# Side-chain swaps in a nanobody against a VOC family protein

Target, a VOC family protein: MKAKVKQIECVYIPITNPYESADWYQRNLGLELINPVTEDQVQLRIGDNQAIFLIKTKEKTTLNYIEVGGTEMSALTLEVTNIEEIYYNMKTNGVRIEGINETDGCGDFFEVFDPDGNKISIWGGWK

Starting nanobody binder, numbered sequentially: QVQLQESGGGLVQAGGSLRLSCAASGRTDSINYMAWFRQTPGKEREFVAAINLIIGTTLYADSVKGRLTISRGNAKNTVSLQMNVLKPDDTAVYYCAALTLMSSYPEVYWGQGTQVTVSS

The two are predicted to dock like this:
Amino acid sequence: MKAKVKQIECVYIPITNPYESADWYQRNLGLELINPVTEDQVQLRIGDNQAIFLIKTKEKTTLNYIEVGGTEMSALTLEVTNIEEIYYNMKTNGVRIEGINETDGCGDFFEVFDPDGNKISIWGGWK
Amino acid sequence: QVQLQESGGGLVQAGGSLRLSCAASGRTDSINYMAWFRQTPGKEREFVAAINLIIGTTLYADSVKGRLTISRGNAKNTVSLQMNVLKPDDTAVYYCAALTLMSSYPEVYWGQGTQVTVSS
């Protein structure tokens, strides 16, 4: 058997309140729990074989980082269906939204922040 | 900061073939995808095909599957659209697009377009 990476199995996101974050991710991103929420973590299904785990940390922190040109980067981009509906729901839910909201048919894209300030990029895919 | 130049458009008879090319120049190191769109007068711009320049995967609109093929060109940061079995309904201005980094601040760049006319 050849040794190689097969896939990204999961992504771990730091959070402070598992119950609050689980509600946020389900309501705003349409993700489903794999297992019941615990005091320490949330496990969310993405697609058929991947997951996002929200992990409680001792100190508030985020995945965000500053690249060499000074731009604050998100660690992940999520491709979504029906990006206009997701945008509208998030705006109605009071989600902090930043970035380009283009509807010209080419890669509609915006950025959001979860309850702990993790920056997440949302992309609608080619239409 | 990124300039796109389309070429290869023109007049062709129905059933014929045409190959469009698009070259990106300028600050191209962050381009992740290149794509083709088309537009007829009075309609919204329509997605045709895209290629991920990093991993090589392609995506096609249902209306063009099996007839149009997007691929990397011979030169760096160049893509081609091979258009086969052309129909009058394929008549449009074809635009090249480049999409930069999808994390944080995506930027979309457009070419000026190249006319494709398919005659009966």

Every structure and binding outcome here is predicted, and nothing has been measured.

## Ala97→Ser and Ser103→Ala

Problem: The starting binder, our first incumbent, has no reliable pose, so its contacts are unknown. Do Ala97→Ser and Ser103→Ala, both in CDR3, reduce predicted affinity?

Solution: Yes, predicted affinity decreases. The variant also lacks a reliable pose, leaving the loss unexplained.

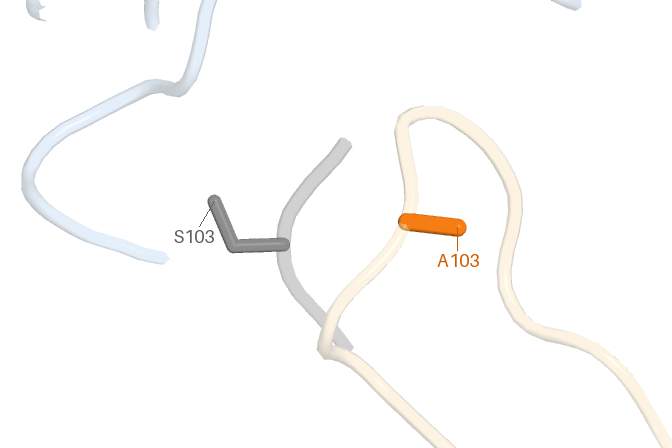
Ser103→Ala, with the old binder overlaid on the new pose, old side chain gray and new orange; target residues, blue elsewhere, are too distant to draw. Dashes in these pictures mark polar contacts in a single prediction; the discussion ignores those that don't recur across predictions.

## Leu99→Tyr and Pro106→Arg

Problem: These CDR3 residues also have no known contacts. Are Leu99→Tyr and Pro106→Arg likely to strengthen modelled binding?

Solution: No, they probably weaken it. The pose stays uncertain, and neither swap can be singled out.

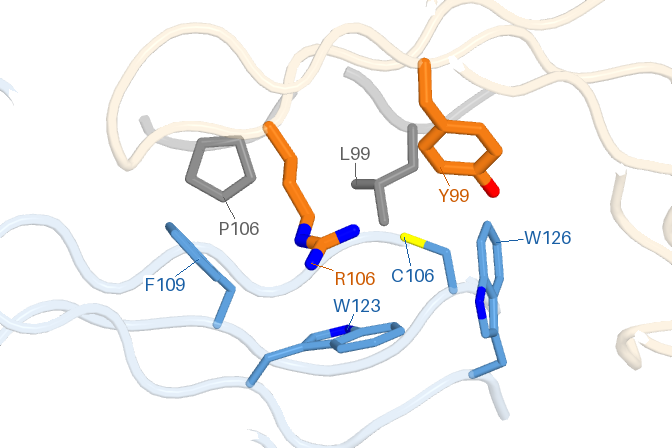
Leu99→Tyr and Pro106→Arg with target Cys106, Phe109, Trp123 and Trp126.

## Tyr105→Met and Pro106→Tyr

Problem: Still without contacts to go on, can you tell whether Tyr105→Met and Pro106→Tyr in CDR3 make a weaker predicted binder?

Solution: Not weaker; stronger, in fact, and this variant becomes the incumbent. A credible pose appears. Met105 packs against target Glu67, Thr71 and Met73, while Tyr106 meets target Thr103 and Phe109 and hydrogen-bonds to the target's Gly107 backbone. A flexible nonpolar chain and an aromatic ring may together anchor the loop.

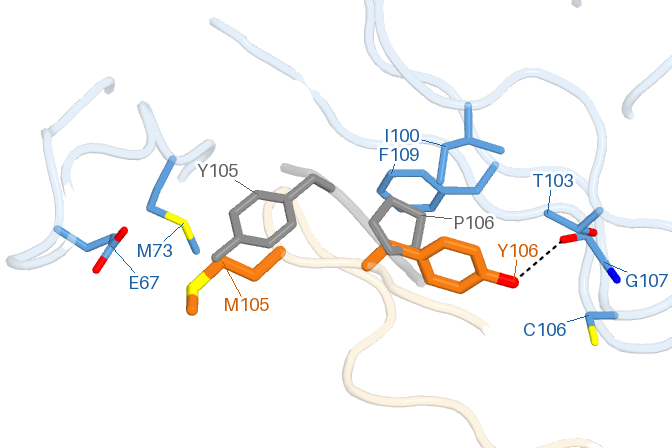
Tyr105→Met and Pro106→Tyr with target Glu67, Met73, Thr103, Gly107 and Phe109.

## Ala50→Leu

Problem: In CDR2, Ala50 rests against target Trp126. True or false: Ala50→Leu weakens predicted binding.

Solution: True, it becomes much weaker, with no dependable pose. Leucine probably takes space the tryptophan ring needs.

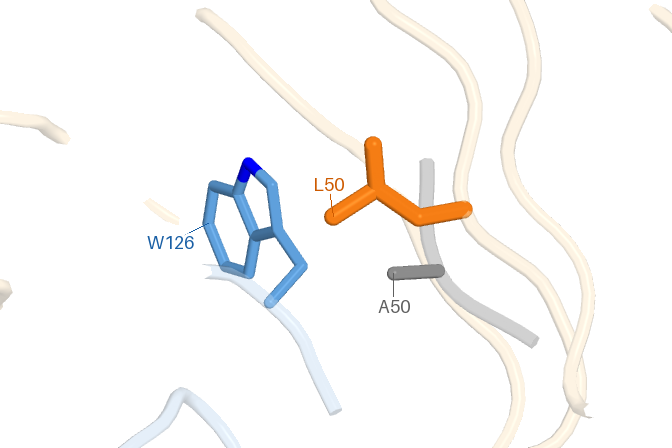
Ala50→Leu with target Trp126.

## Tyr106→Phe

Problem: Binder Tyr106 touches target Thr103 and Phe109 and hydrogen-bonds to the target's Gly107 backbone. Does Tyr106→Phe reduce predicted affinity?

Solution: No, it seems steady, and the incumbent stays. Phenylalanine loses the hydrogen bond, keeps the packing and adds target Asn101. The ring apparently matters more than its hydroxyl.

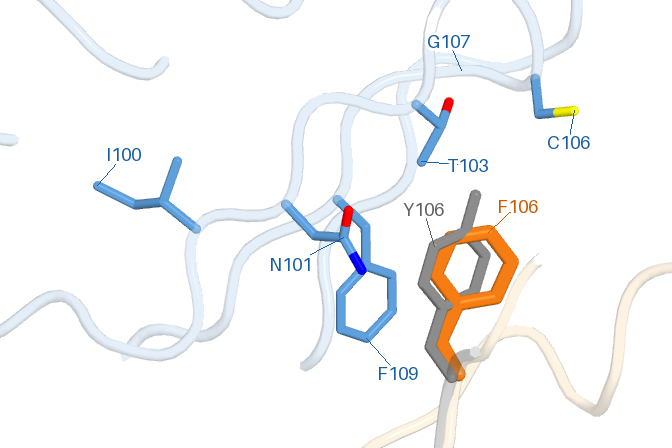
Tyr106→Phe with target Asn101, Thr103, Gly107 and Phe109.

## Ser103→His

Problem: Binder Ser103 grazes target Met73, Thr77, Phe109, Glu111 and Ser121. Is Ser103→His likely to strengthen modelled binding?

Solution: No, it probably weakens it greatly, and the pose becomes uncertain. Light contact with neighbours all around may signal a space too tight for a ring.

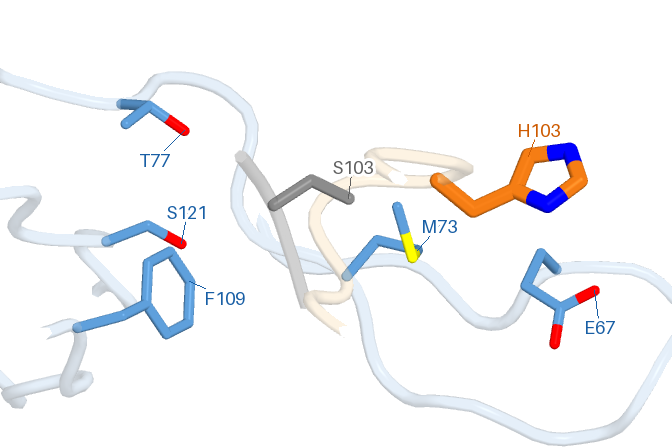
Ser103→His overlaid on the earlier pose, with target Glu67, Met73, Thr77, Phe109 and Ser121.

## Ala35→Phe

Problem: Ala35 in CDR1 lies against target Trp126. Would you say Ala35→Phe makes a weaker predicted binder?

Solution: Yes, a weaker one, with no trustworthy placement. Aromatic rings can stack, but this one more likely crowds the tryptophan.

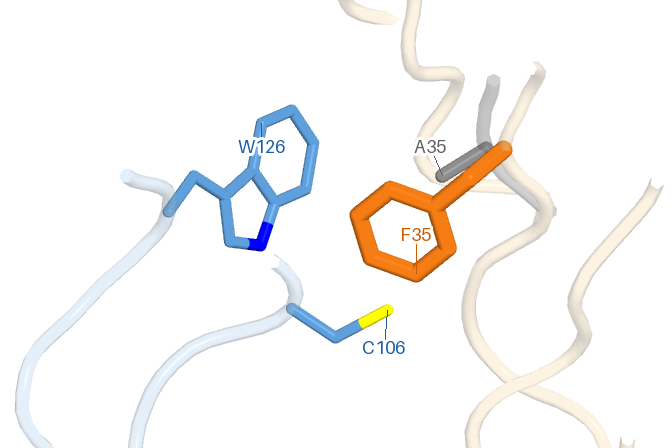
Ala35→Phe with target Cys106 and Trp126.

## Ser104→His

Problem: Binder Ser104 touches target Met73 and hydrogen-bonds to target Glu111 and the Ser74 backbone. True or false: Ser104→His weakens predicted binding.

Solution: True, severely, and no clear pose remains. Histidine can form hydrogen bonds, but is probably too bulky to reproduce serine's.

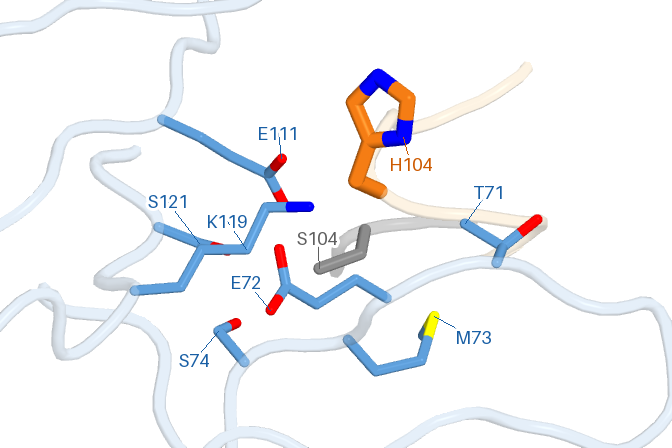
Ser104→His with target Met73, Ser74, Glu111 and Lys119.

## Ser104→Gly

Problem: Glycine removes the side chain of binder Ser104, which sits by target Met73, Ser74 and Glu111. Does Ser104→Gly reduce predicted affinity?

Solution: Yes, it seems to fall sharply, and the pose is unreliable. Smallness is not enough: the hydroxyl probably matters, and glycine may also loosen the loop.

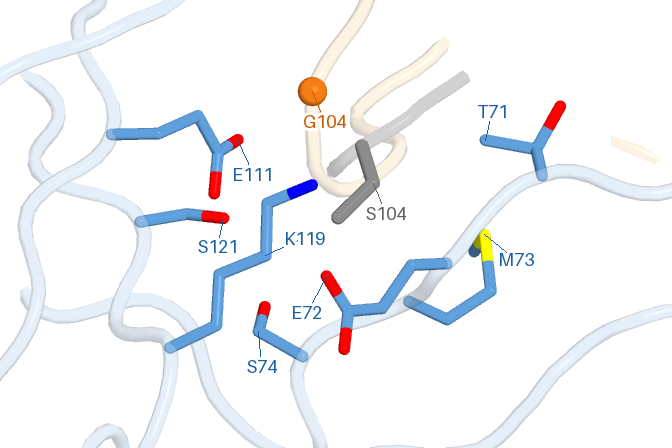
Ser104→Gly with target Met73, Ser74, Glu111 and Lys119.

## Ser104→Asn

Problem: Asparagine offers an amide where binder Ser104 hydrogen-bonds to target Ser74 and Glu111. Is Ser104→Asn likely to strengthen modelled binding?

Solution: No, it probably weakens it greatly, again without a settled pose. Together, these replacements suggest that the site needs a hydrogen-bonding group at serine's short reach.

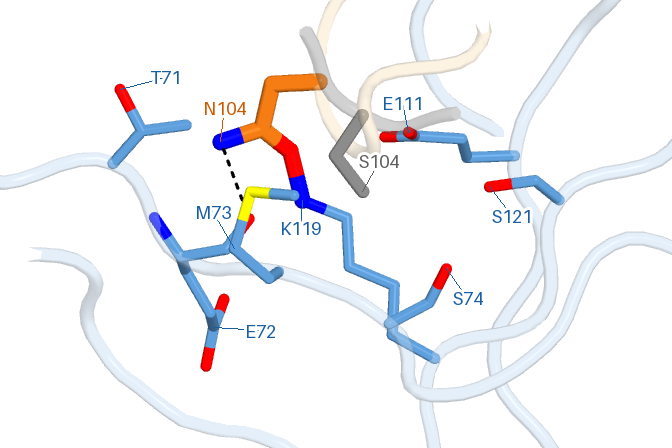
Ser104→Asn with target Met73, Ser74, Glu111 and Lys119.

## Ser103→Asp and Tyr106→Leu

Problem: Binder Ser103 brushes target Glu111 and its neighbours, while binder Tyr106 contacts target Thr103, Gly107 and Phe109. Can you tell whether Ser103→Asp with Tyr106→Leu makes a weaker predicted binder?

Solution: Yes, a far weaker one, with no convincing pose. The added charge or the missing ring could be responsible; this variant cannot separate them.

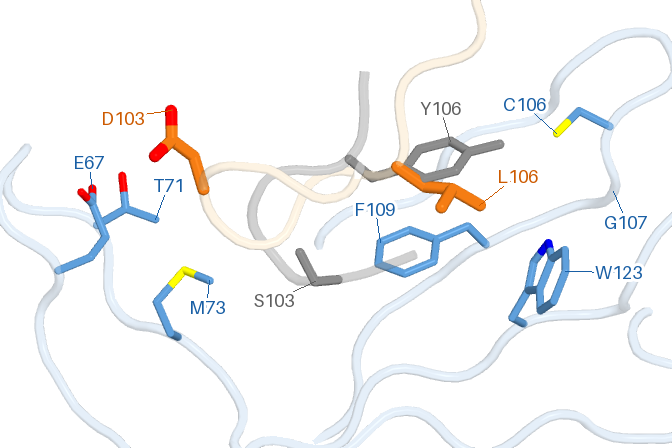
Ser103→Asp and Tyr106→Leu with target Met73, Gly107, Phe109 and Trp123.

## Tyr106→Pro

Problem: Binder Tyr106 lies against target Thr103 and Phe109 and bonds to the target's Gly107 backbone. True or false: Tyr106→Pro, restoring the starting residue, weakens predicted binding.

Solution: True, it becomes weaker, though a pose survives. Proline touches target Asn101 and Phe109 and makes a backbone hydrogen bond with the former. Binder Met102 loses its backbone bond to target Thr77 and its packing on target Trp123 and Trp126, so proline may reshape the loop. Only Met105 distinguishes this variant from the start, so that swap alone suffices for a credible pose.

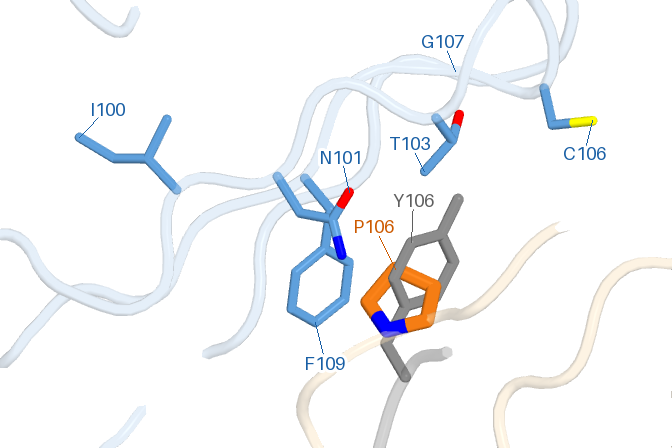
Tyr106→Pro with target Asn101, Thr103, Gly107 and Phe109.

## Leu99→Glu

Problem: Binder Leu99 nestles against target Cys106 and Trp126. Does Leu99→Glu reduce predicted affinity?

Solution: Yes, it seems to drop steeply, leaving the pose in doubt. Burying a carboxylate against these nonpolar side chains is probably costly.

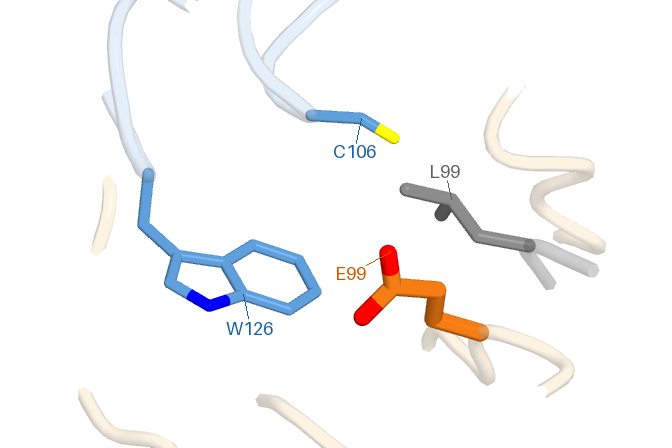
Leu99→Glu with target Cys106 and Trp126.

## Ser103→Asp

Problem: Binder Ser103 lightly touches target Met73, Thr77, Phe109, Glu111 and Ser121. Is Ser103→Asp alone likely to strengthen modelled binding?

Solution: No, it probably weakens it greatly, with no firm pose. Target Glu111 may repel aspartate, though histidine's result suggests size matters too. This swap could account for the earlier paired loss, so Tyr106→Leu remains unjudged.

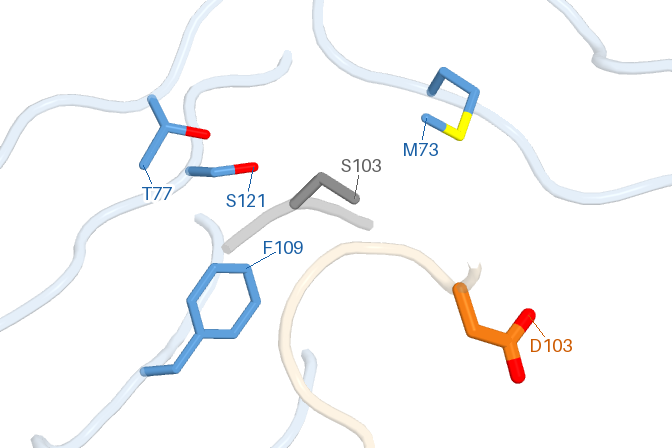
Ser103→Asp overlaid on the earlier pose, with target Met73, Thr77, Phe109 and Ser121.

## Tyr33→His

Problem: Tyr33 in CDR1 leans on target Trp126. Would you say Tyr33→His makes a weaker predicted binder?

Solution: Not weaker; far stronger, in fact, and it becomes the incumbent. Histidine still touches target Trp126, but CDR3's contacts change. Binder Leu99 gains target Trp123, and binder Leu101 gains target Phe109 and Trp123, while binder Met102 gives up target Thr77, Trp123 and Trp126. The smaller ring may let both leucines settle onto the aromatic surface.

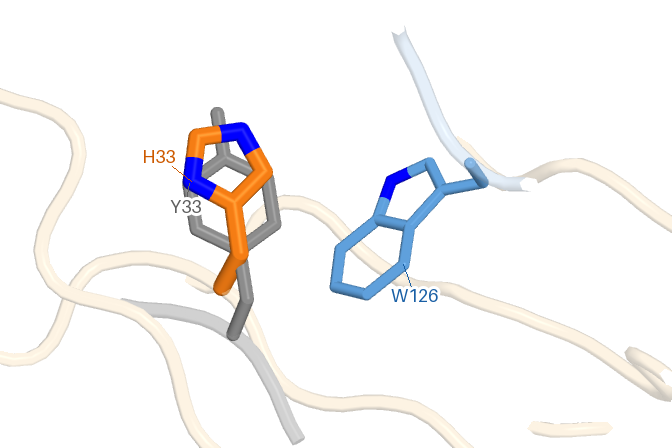
Tyr33→His with target Trp126.

## Tyr106→Phe alongside His33

Problem: Binder Tyr106 now packs against target Asn101, Thr103, Phe109 and Trp123 and hydrogen-bonds to the target's Cys106 and Gly107 backbones. True or false: Tyr106→Phe weakens predicted binding here.

Solution: False, it becomes stronger, and the variant takes over as incumbent. Phenylalanine keeps the packing without the hydrogen bonds, so contacts alone do not explain the gain. Perhaps burying the hydroxyl now costs more than its bonds repay. A previously neutral swap can help once its surroundings change.

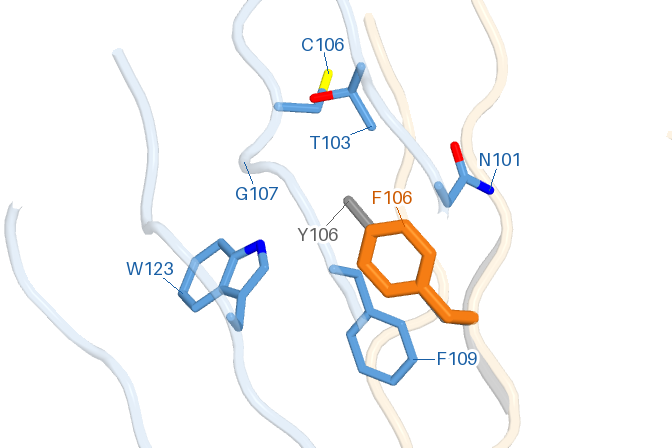
Tyr106→Phe with target Asn101, Thr103, Cys106, Gly107, Phe109 and Trp123.

## What this target wants

The best design carries Tyr33→His, Tyr105→Met and Pro106→Phe, and is predicted to bind far better than the start, with a well-defined interface.

Final sequence: QVQLQESGGGLVQAGGSLRLSCAASGRTDSINHMAWFRQTPGKEREFVAAINLIIGTTLYADSVKGRLTISRGNAKNTVSLQMNVLKPDDTAVYYCAALTLMSSMFEVYWGQGTQVTVSS

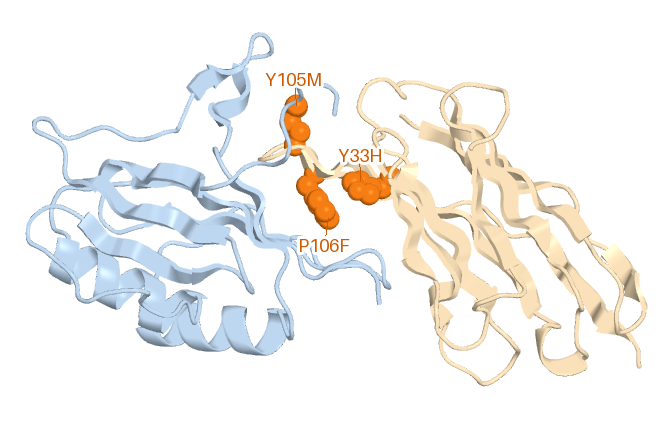
The final complex, target pale blue and binder pale orange, with side chains changed from the start as orange spheres.

The predictions favor a snug, largely nonpolar cradle for target Trp126, formed by binder His33, Ala35, Phe37, Phe47, Ala50, Leu59 and Leu99. Keep the alanines small, and prefer histidine to tyrosine at binder position 33.

They also favor hydrophobic CDR3 side chains: Leu101 and an aromatic Phe106 against target Phe109 and Trp123, and flexible Met105 against target Thr71 and Met73. Binder Val108 and Trp110 add packing around target Cys106, though neither has been varied.

The polar contacts call for short hydroxyl side chains. Binder Ser103 hydrogen-bonds to target Ser74, and binder Ser104 to target Glu111, Lys119 and the Glu72 and Ser74 backbones.

On the binder, the predictions argue against bulk at 35 and 50, negative charge at 99 and 103, a ring at 103, proline at 106, and replacing Ser104.